Designing a minibinder against a heavy-metal-associated domain

Our target is a heavy-metal-associated domain-containing protein from Gammaproteobacteria. Domains of this family typically hold a metal ion between a pair of cysteines.

The target's sequence is: MQANFEIQNMKCMGCVSAVKKAVEALDGVTAVEVDLEGGKATVSGDFDPEQVARVITEAGYPAKVAG

We start from this 78-residue helical minibinder: PRYPSSYVRRRVLEADRRIRGSGVPASFVRDFRHFRDWAFEQLGEEEEISERLFRLIMRELRSFMREPEMLQILIAAQ

The site centres on the target's Cys12 and Cys15, where a loop runs into a helix, and extends to a neighbouring loop carrying Gly60 and Tyr61. Every structure and every change in binding here is computed, and none comes from the lab.

Each mutant is built on the best design so far, which I'll call the template, and edits always refer to the binder. The starting template has no reliable placement on the target, so we can't say what its residues touch.

We begin with R11E/E60T, reversing a charge in helix 1 and removing one in helix 3. Compared with the template, this binder shows a predicted loss of affinity. It has no reliable placement either, so contacts offer no explanation.

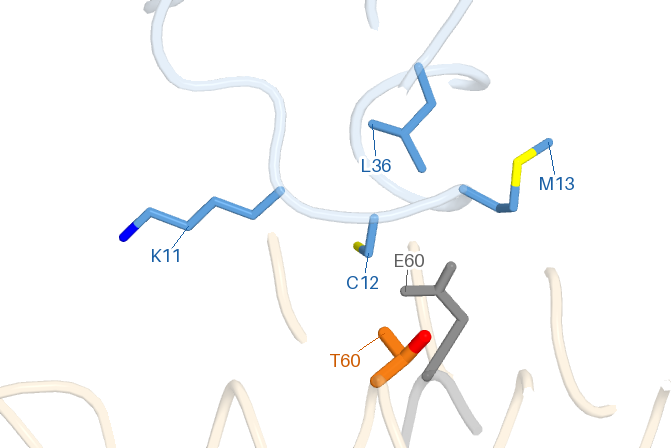
E60T near the target's Lys11, Cys12, Met13 and Leu36, with the old side chain gray, the new one orange and target residues blue. Each close-up shows one of several predicted models, with close polar atoms joined by dashes; a bond that most other predictions lack is treated as absent in the text.

L56I/E60K stays within helix 3, moving a leucine's branch closer to the backbone and turning an acid into a base. The prediction is that it probably binds more loosely than the template. Its position remains uncertain, and we can't separate the edits.

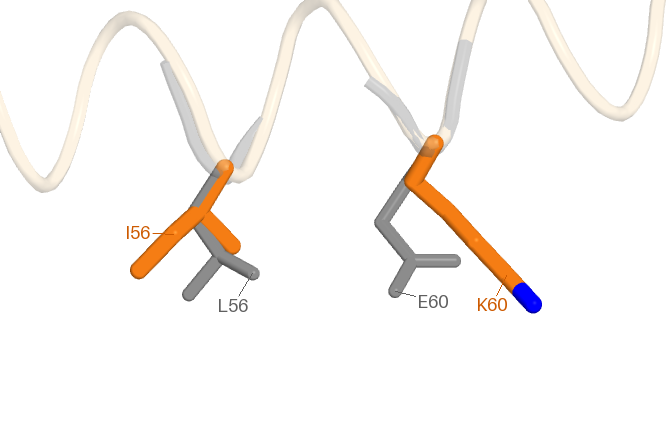
E60K and L56I, with the old binder laid onto the new pose and no target residue close enough to draw.

F35Y/E41T/F64Y adds hydroxyls to phenylalanines in helices 2 and 3 and removes an acid from helix 2. The modelled interface binds worse. Hydroxyls can be costly to bury, but we have no dependable structure to check that against.

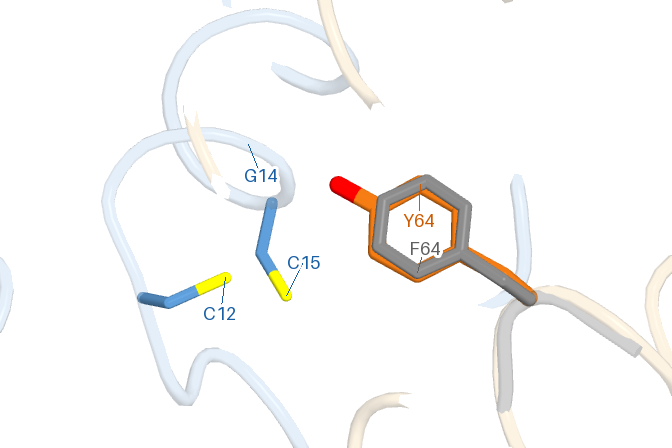
F64Y near the target's Cys12, Gly14 and Cys15, with the old binder laid onto the new pose.

H34K replaces a histidine ring in helix 2 with a flexible, positive chain. Put into the template, it loosens predicted binding. Here the loss belongs to one edit, though no trustworthy contacts tell us why.

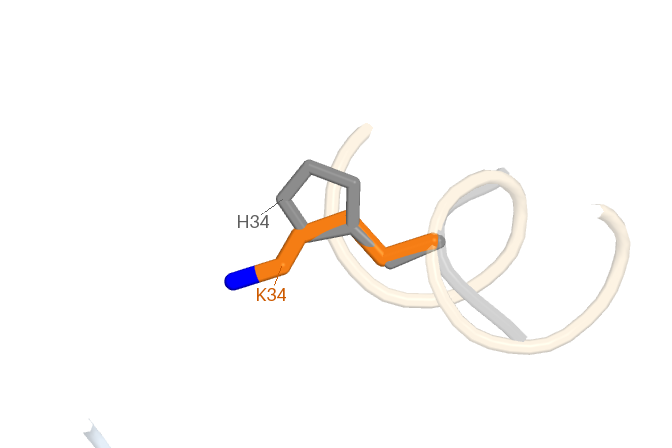
H34K, with the old binder laid onto the new pose and no target residue within drawing range.

H34S/W38L/E60M takes two rings off helix 2 and swaps the helix 3 glutamate for a hydrophobic chain. The computed change in binding is a decrease. The complex is still unresolved, and any of the three could be responsible.

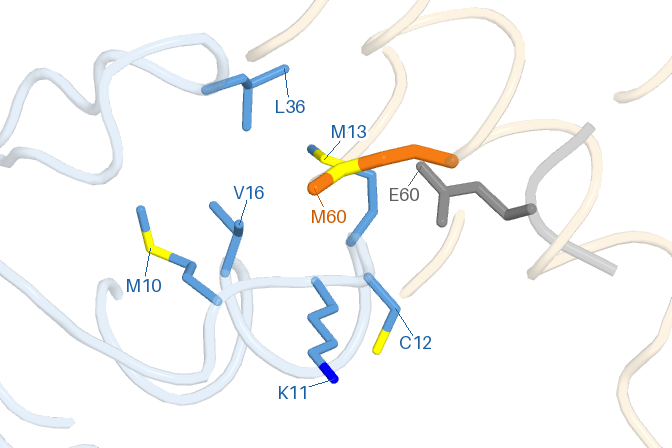
E60M near the target's Met10, Lys11, Cys12, Met13, Val16 and Leu36.

D31L/H34N changes residues about a turn apart on helix 2, making one hydrophobic and the other a small amide. On this prediction, the pair would make binding weaker. Again, no clear binding mode emerges.

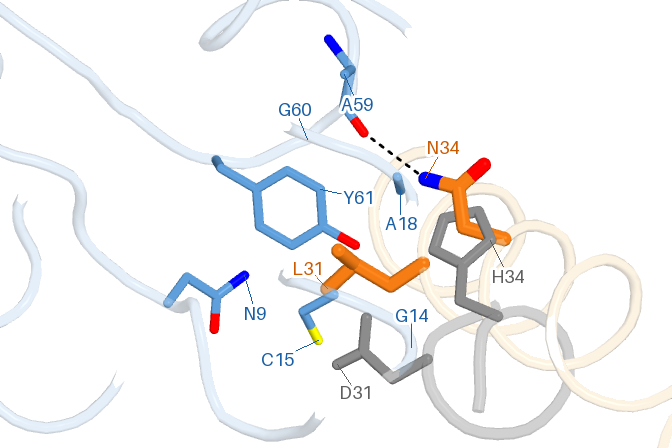
H34N and D31L near the target's Asn9, Gly14, Cys15, Ala18, Ala59, Gly60 and Tyr61.

D31A/F35Y trims that aspartate to alanine and adds a hydroxyl one turn along. Against the template, we see a predicted drop in affinity, with no settled placement. Removing the charge at 31 is evidently not enough in this combination.

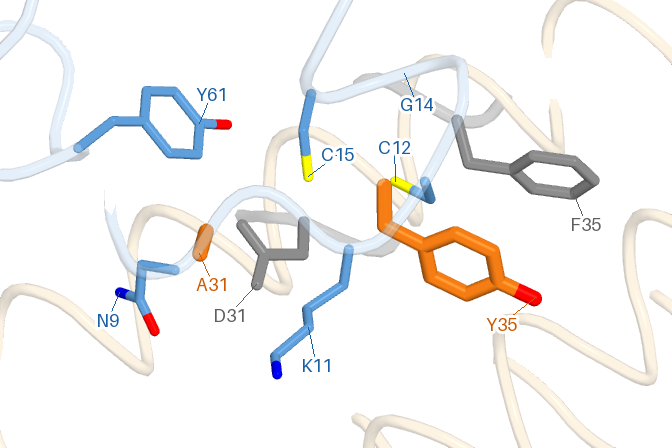
D31A and F35Y near the target's Asn9, Lys11, Cys12, Gly14, Cys15 and Tyr61.

E41D/L56F/F64H shortens an acid in helix 2, while helix 3 gains an aromatic ring at 56 and a more polar one at 64. The model marks this mutant as probably looser. Its docking is too uncertain to suggest a cause.

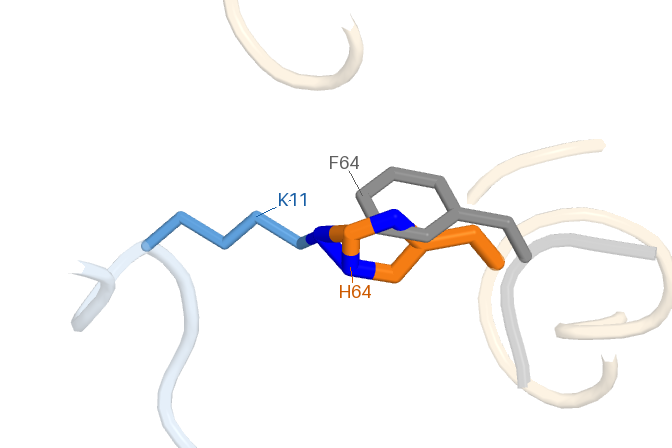
F64H near the target's Lys11, with the old binder laid onto the new pose.

D31L/H34I/F64I puts branched hydrocarbon side chains at three positions across helices 2 and 3. The interface is expected to bind worse, and the binder still finds no definite seat. Extra hydrophobicity doesn't by itself create a fit.

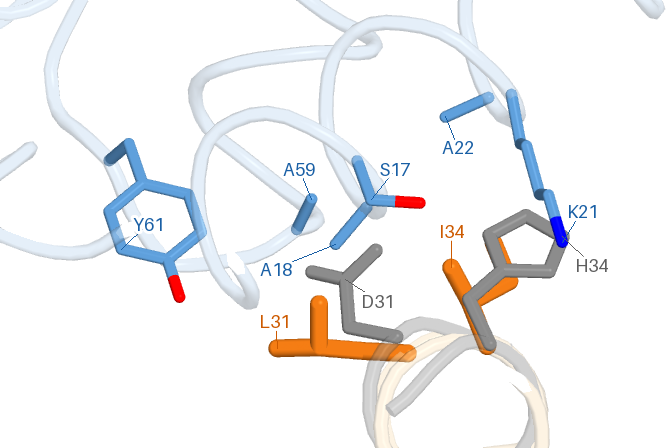
H34I and D31L near the target's Ser17, Ala18, Lys21, Ala22, Ala59 and Tyr61, with the old binder laid onto the new pose.

D16E/D31T/F64L lengthens an acid in helix 1, puts a small neutral residue in helix 2 and replaces the helix 3 phenylalanine with leucine. Together, these edits tighten predicted binding, and all three go into the new template.

Now we have contacts to read. The binder's Thr31 rests against the target's Lys11, its Leu64 lies against the target's Cys12, and its Glu16 makes no lasting contact. Compact side chains may let the helices approach the cysteine loop, and leucine suits a fairly nonpolar sulfur. Still, no edit gets the credit alone.

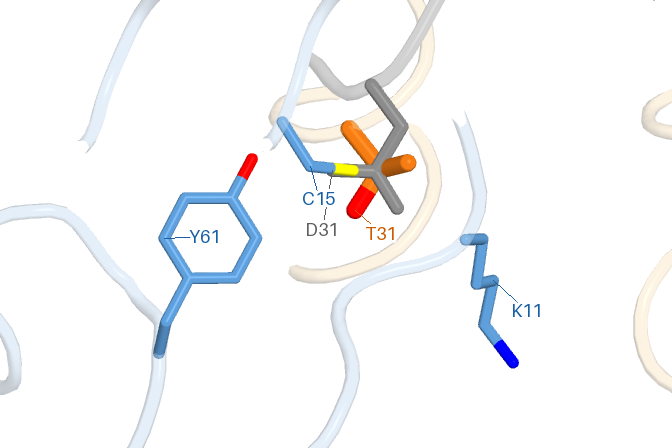
D31T near the target's Lys11, Cys15 and Tyr61.

T31Y puts a large aromatic ring where the threonine meets the target's Lys11. The predicted change in binding is a large decrease. The binder loses its defined placement, plausibly because there is no room for tyrosine. Small size can't be the whole story, since the mutant with alanine here also lost ground, albeit with a different set of edits.

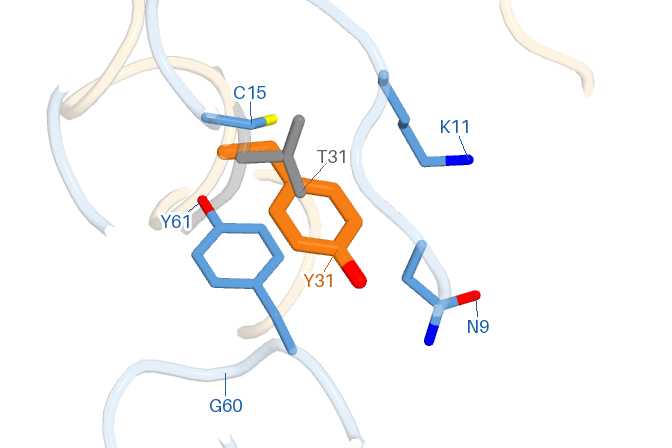
T31Y near the target's Asn9, Lys11, Cys15, Gly60 and Tyr61.

R11E/I73R/A77L edits one residue in helix 1 and two in helix 4, none in regular contact with the target. On this prediction, binding would be much weaker. The placement becomes unreliable, and direct contacts don't explain it. Perhaps the altered charges or packing disturb the binder's own fold.

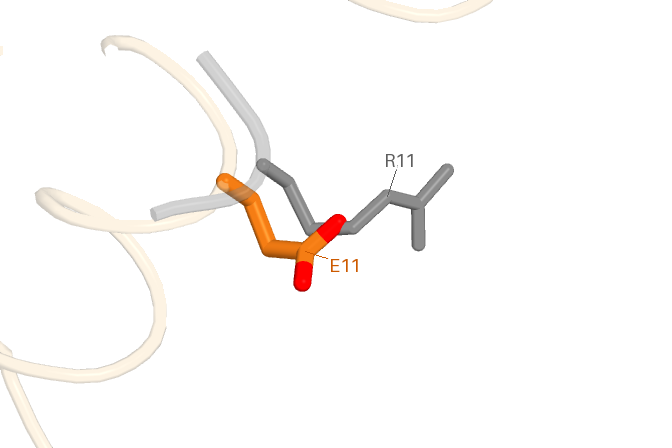
R11E, with no target residue near enough to draw.

E60Q neutralises a helix 3 glutamate that lies against the target's Cys12 and Met13 and hydrogen-bonds to the Met13 backbone. Compared with the template, predicted affinity is essentially unchanged. Glutamine keeps those interactions, although the binder's Leu64 loses touch with the target's Cys12. An amide oxygen can accept a backbone hydrogen bond as a carboxylate can, so reach and polarity seem to matter more than charge. The template keeps glutamate.

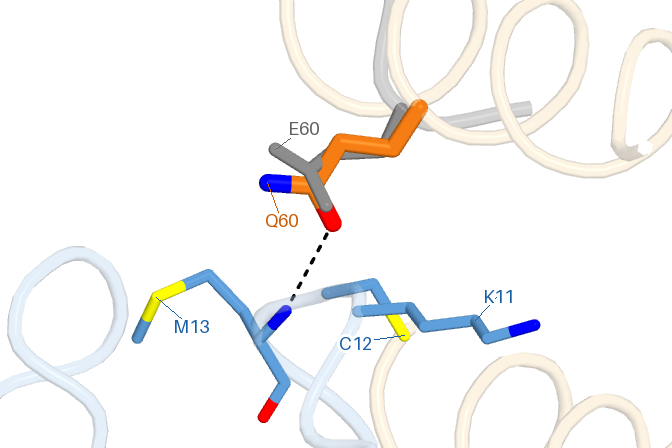
E60Q near the target's Lys11, Cys12 and Met13.

P1G/R66E frees up the N-terminus and reverses a charge in helix 3, at positions with no persistent target contact. The model calls this mutant probably tighter, and both edits join the template. Neither new residue settles on the target, so contacts don't account for the gain. A less positive binder might suit a site flanked by lysines, but that is a guess.

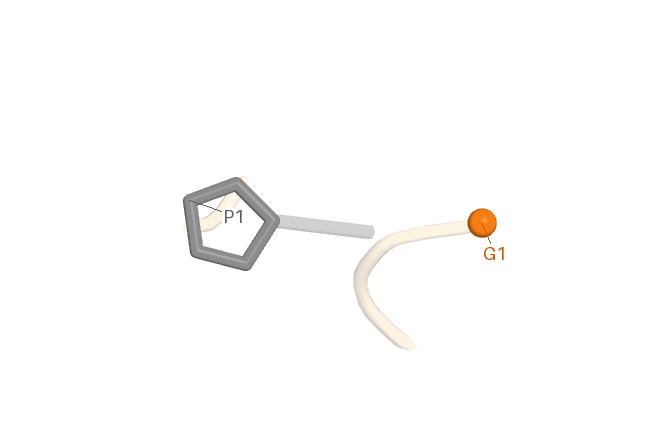
P1G, with the old binder laid onto the new pose and no target residue close enough to draw.

E60T/L64F/E67K alters a run of interface residues. The binder's Glu60 and Leu64 touch the target's Cys12, with Glu60 also bonding to the Met13 backbone, and Glu67, in the loop after helix 3, forms a salt bridge with the target's Lys11. The modelled interface binds far worse, and no dependable placement survives. Threonine may be too short, phenylalanine too bulky, and lysine repelled by its like-charged neighbour, but we can't apportion the loss.

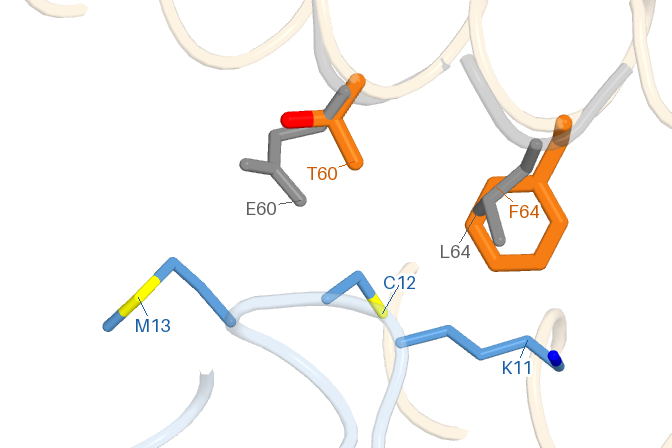
E60T and L64F near the target's Lys11, Cys12 and Met13, with the mutant laid onto the earlier design's pose.

R30H/E60D/E67S shortens the helix 2 arginine that rests on the target's Gly60, along with the same two glutamates serving the target's Met13 backbone and Lys11. Built into the template, these edits greatly loosen predicted binding. The complex is no longer well defined. Aspartate keeps the charge but may fall short of the backbone, and serine cannot form a salt bridge. Either could contribute, as could the histidine.

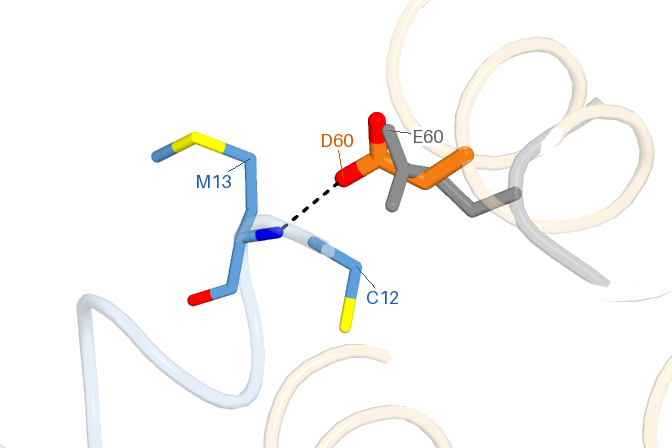
E60D near the target's Cys12 and Met13.

A39V adds two methyl groups to a helix 2 alanine that has no sustained contact with the target. The computed change in binding is a large increase, and the edit is carried forward.

Valine doesn't engage the target either. The differences appear on helix 3, where the binder's Glu60 regains contact with the side of the target's Met13 and its Leu64 now reaches the target's Lys11. My inference is that valine fills space within the binder and adjusts how the helices present their side chains. Because this is a single edit, we can credit it.

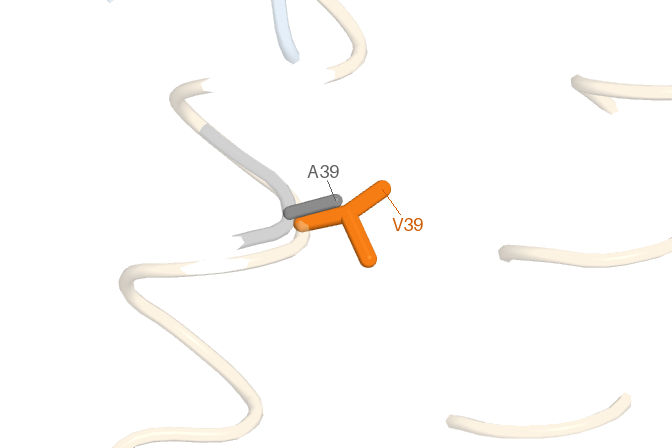
A39V, with no target residue within drawing range.

R30W/F35Y/E67Y changes the binder residues that meet the target's Gly60, Cys12 and Lys11, respectively. On this prediction, the trio would make binding far weaker. We lose the reliable placement again. Tyrosine at 67 gives up the salt bridge, while tryptophan at 30 and a hydroxyl at 35 may crowd the site. Every mutant containing F35Y fares worse, though it is never tested alone.

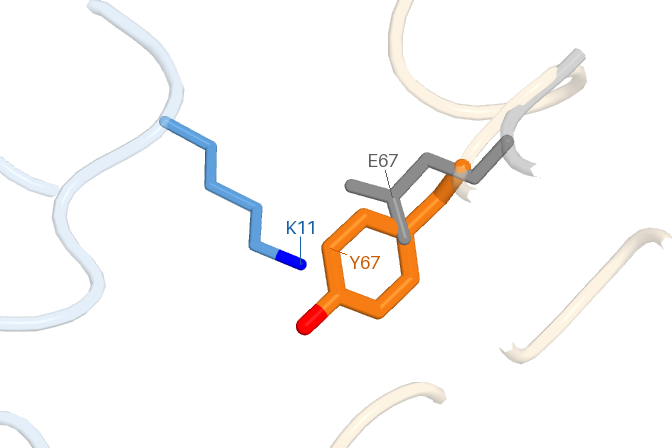
E67Y near the target's Lys11, with the mutant laid onto the earlier design's pose.

The best design overall is therefore the A39V mutant, carrying P1G/D16E/D31T/A39V/F64L/R66E. It is predicted to bind far better than the start, with a well-defined interface.

Its sequence is: GRYPSSYVRRRVLEAERRIRGSGVPASFVRTFRHFRDWVFEQLGEEEEISERLFRLIMRELRSLMEEPEMLQILIAAQ

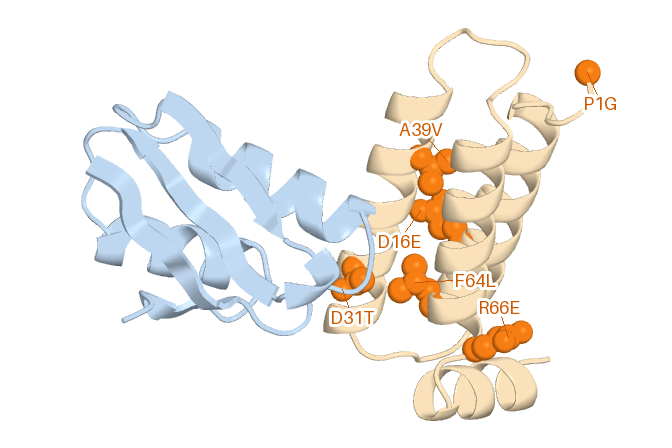
The final complex, with the target pale blue, the binder pale orange and side chains that differ from the start as orange spheres.

So what does this target want? On helix 2, the predictions favor a binder with rings lying over the start of the target's helix. The binder's His34 covers the target's Gly14, Ala18 and Tyr61 and hydrogen-bonds to that tyrosine, Phe35 meets the target's Cys12, and Trp38 spans the target's Met13, Gly14 and Ser17. At the edges, the binder's long Arg30 rests on the target's Gly60, and its Glu41 pairs with the target's Lys21. Most of these preferences rest on the modelled structure and combined edits.

Around helix 3, the predictions favor a long hydrogen-bond acceptor at binder position 60, glutamate or glutamine, for the target's Met13 backbone. They favor leucine at 64 against the target's Lys11 and Cys12, and an acid at 67 to pair with that lysine. Valine at 39 appears to support this arrangement indirectly, and threonine is the best residue seen at 31, though it isn't among the final contacts.

The predictions argue against tyrosine at 31 and lysine at 34 and, less directly, against shortening 60, putting a ring at 64 or removing the acid at 67. They also favor care away from the interface, where edits can shift modelled binding greatly in either direction.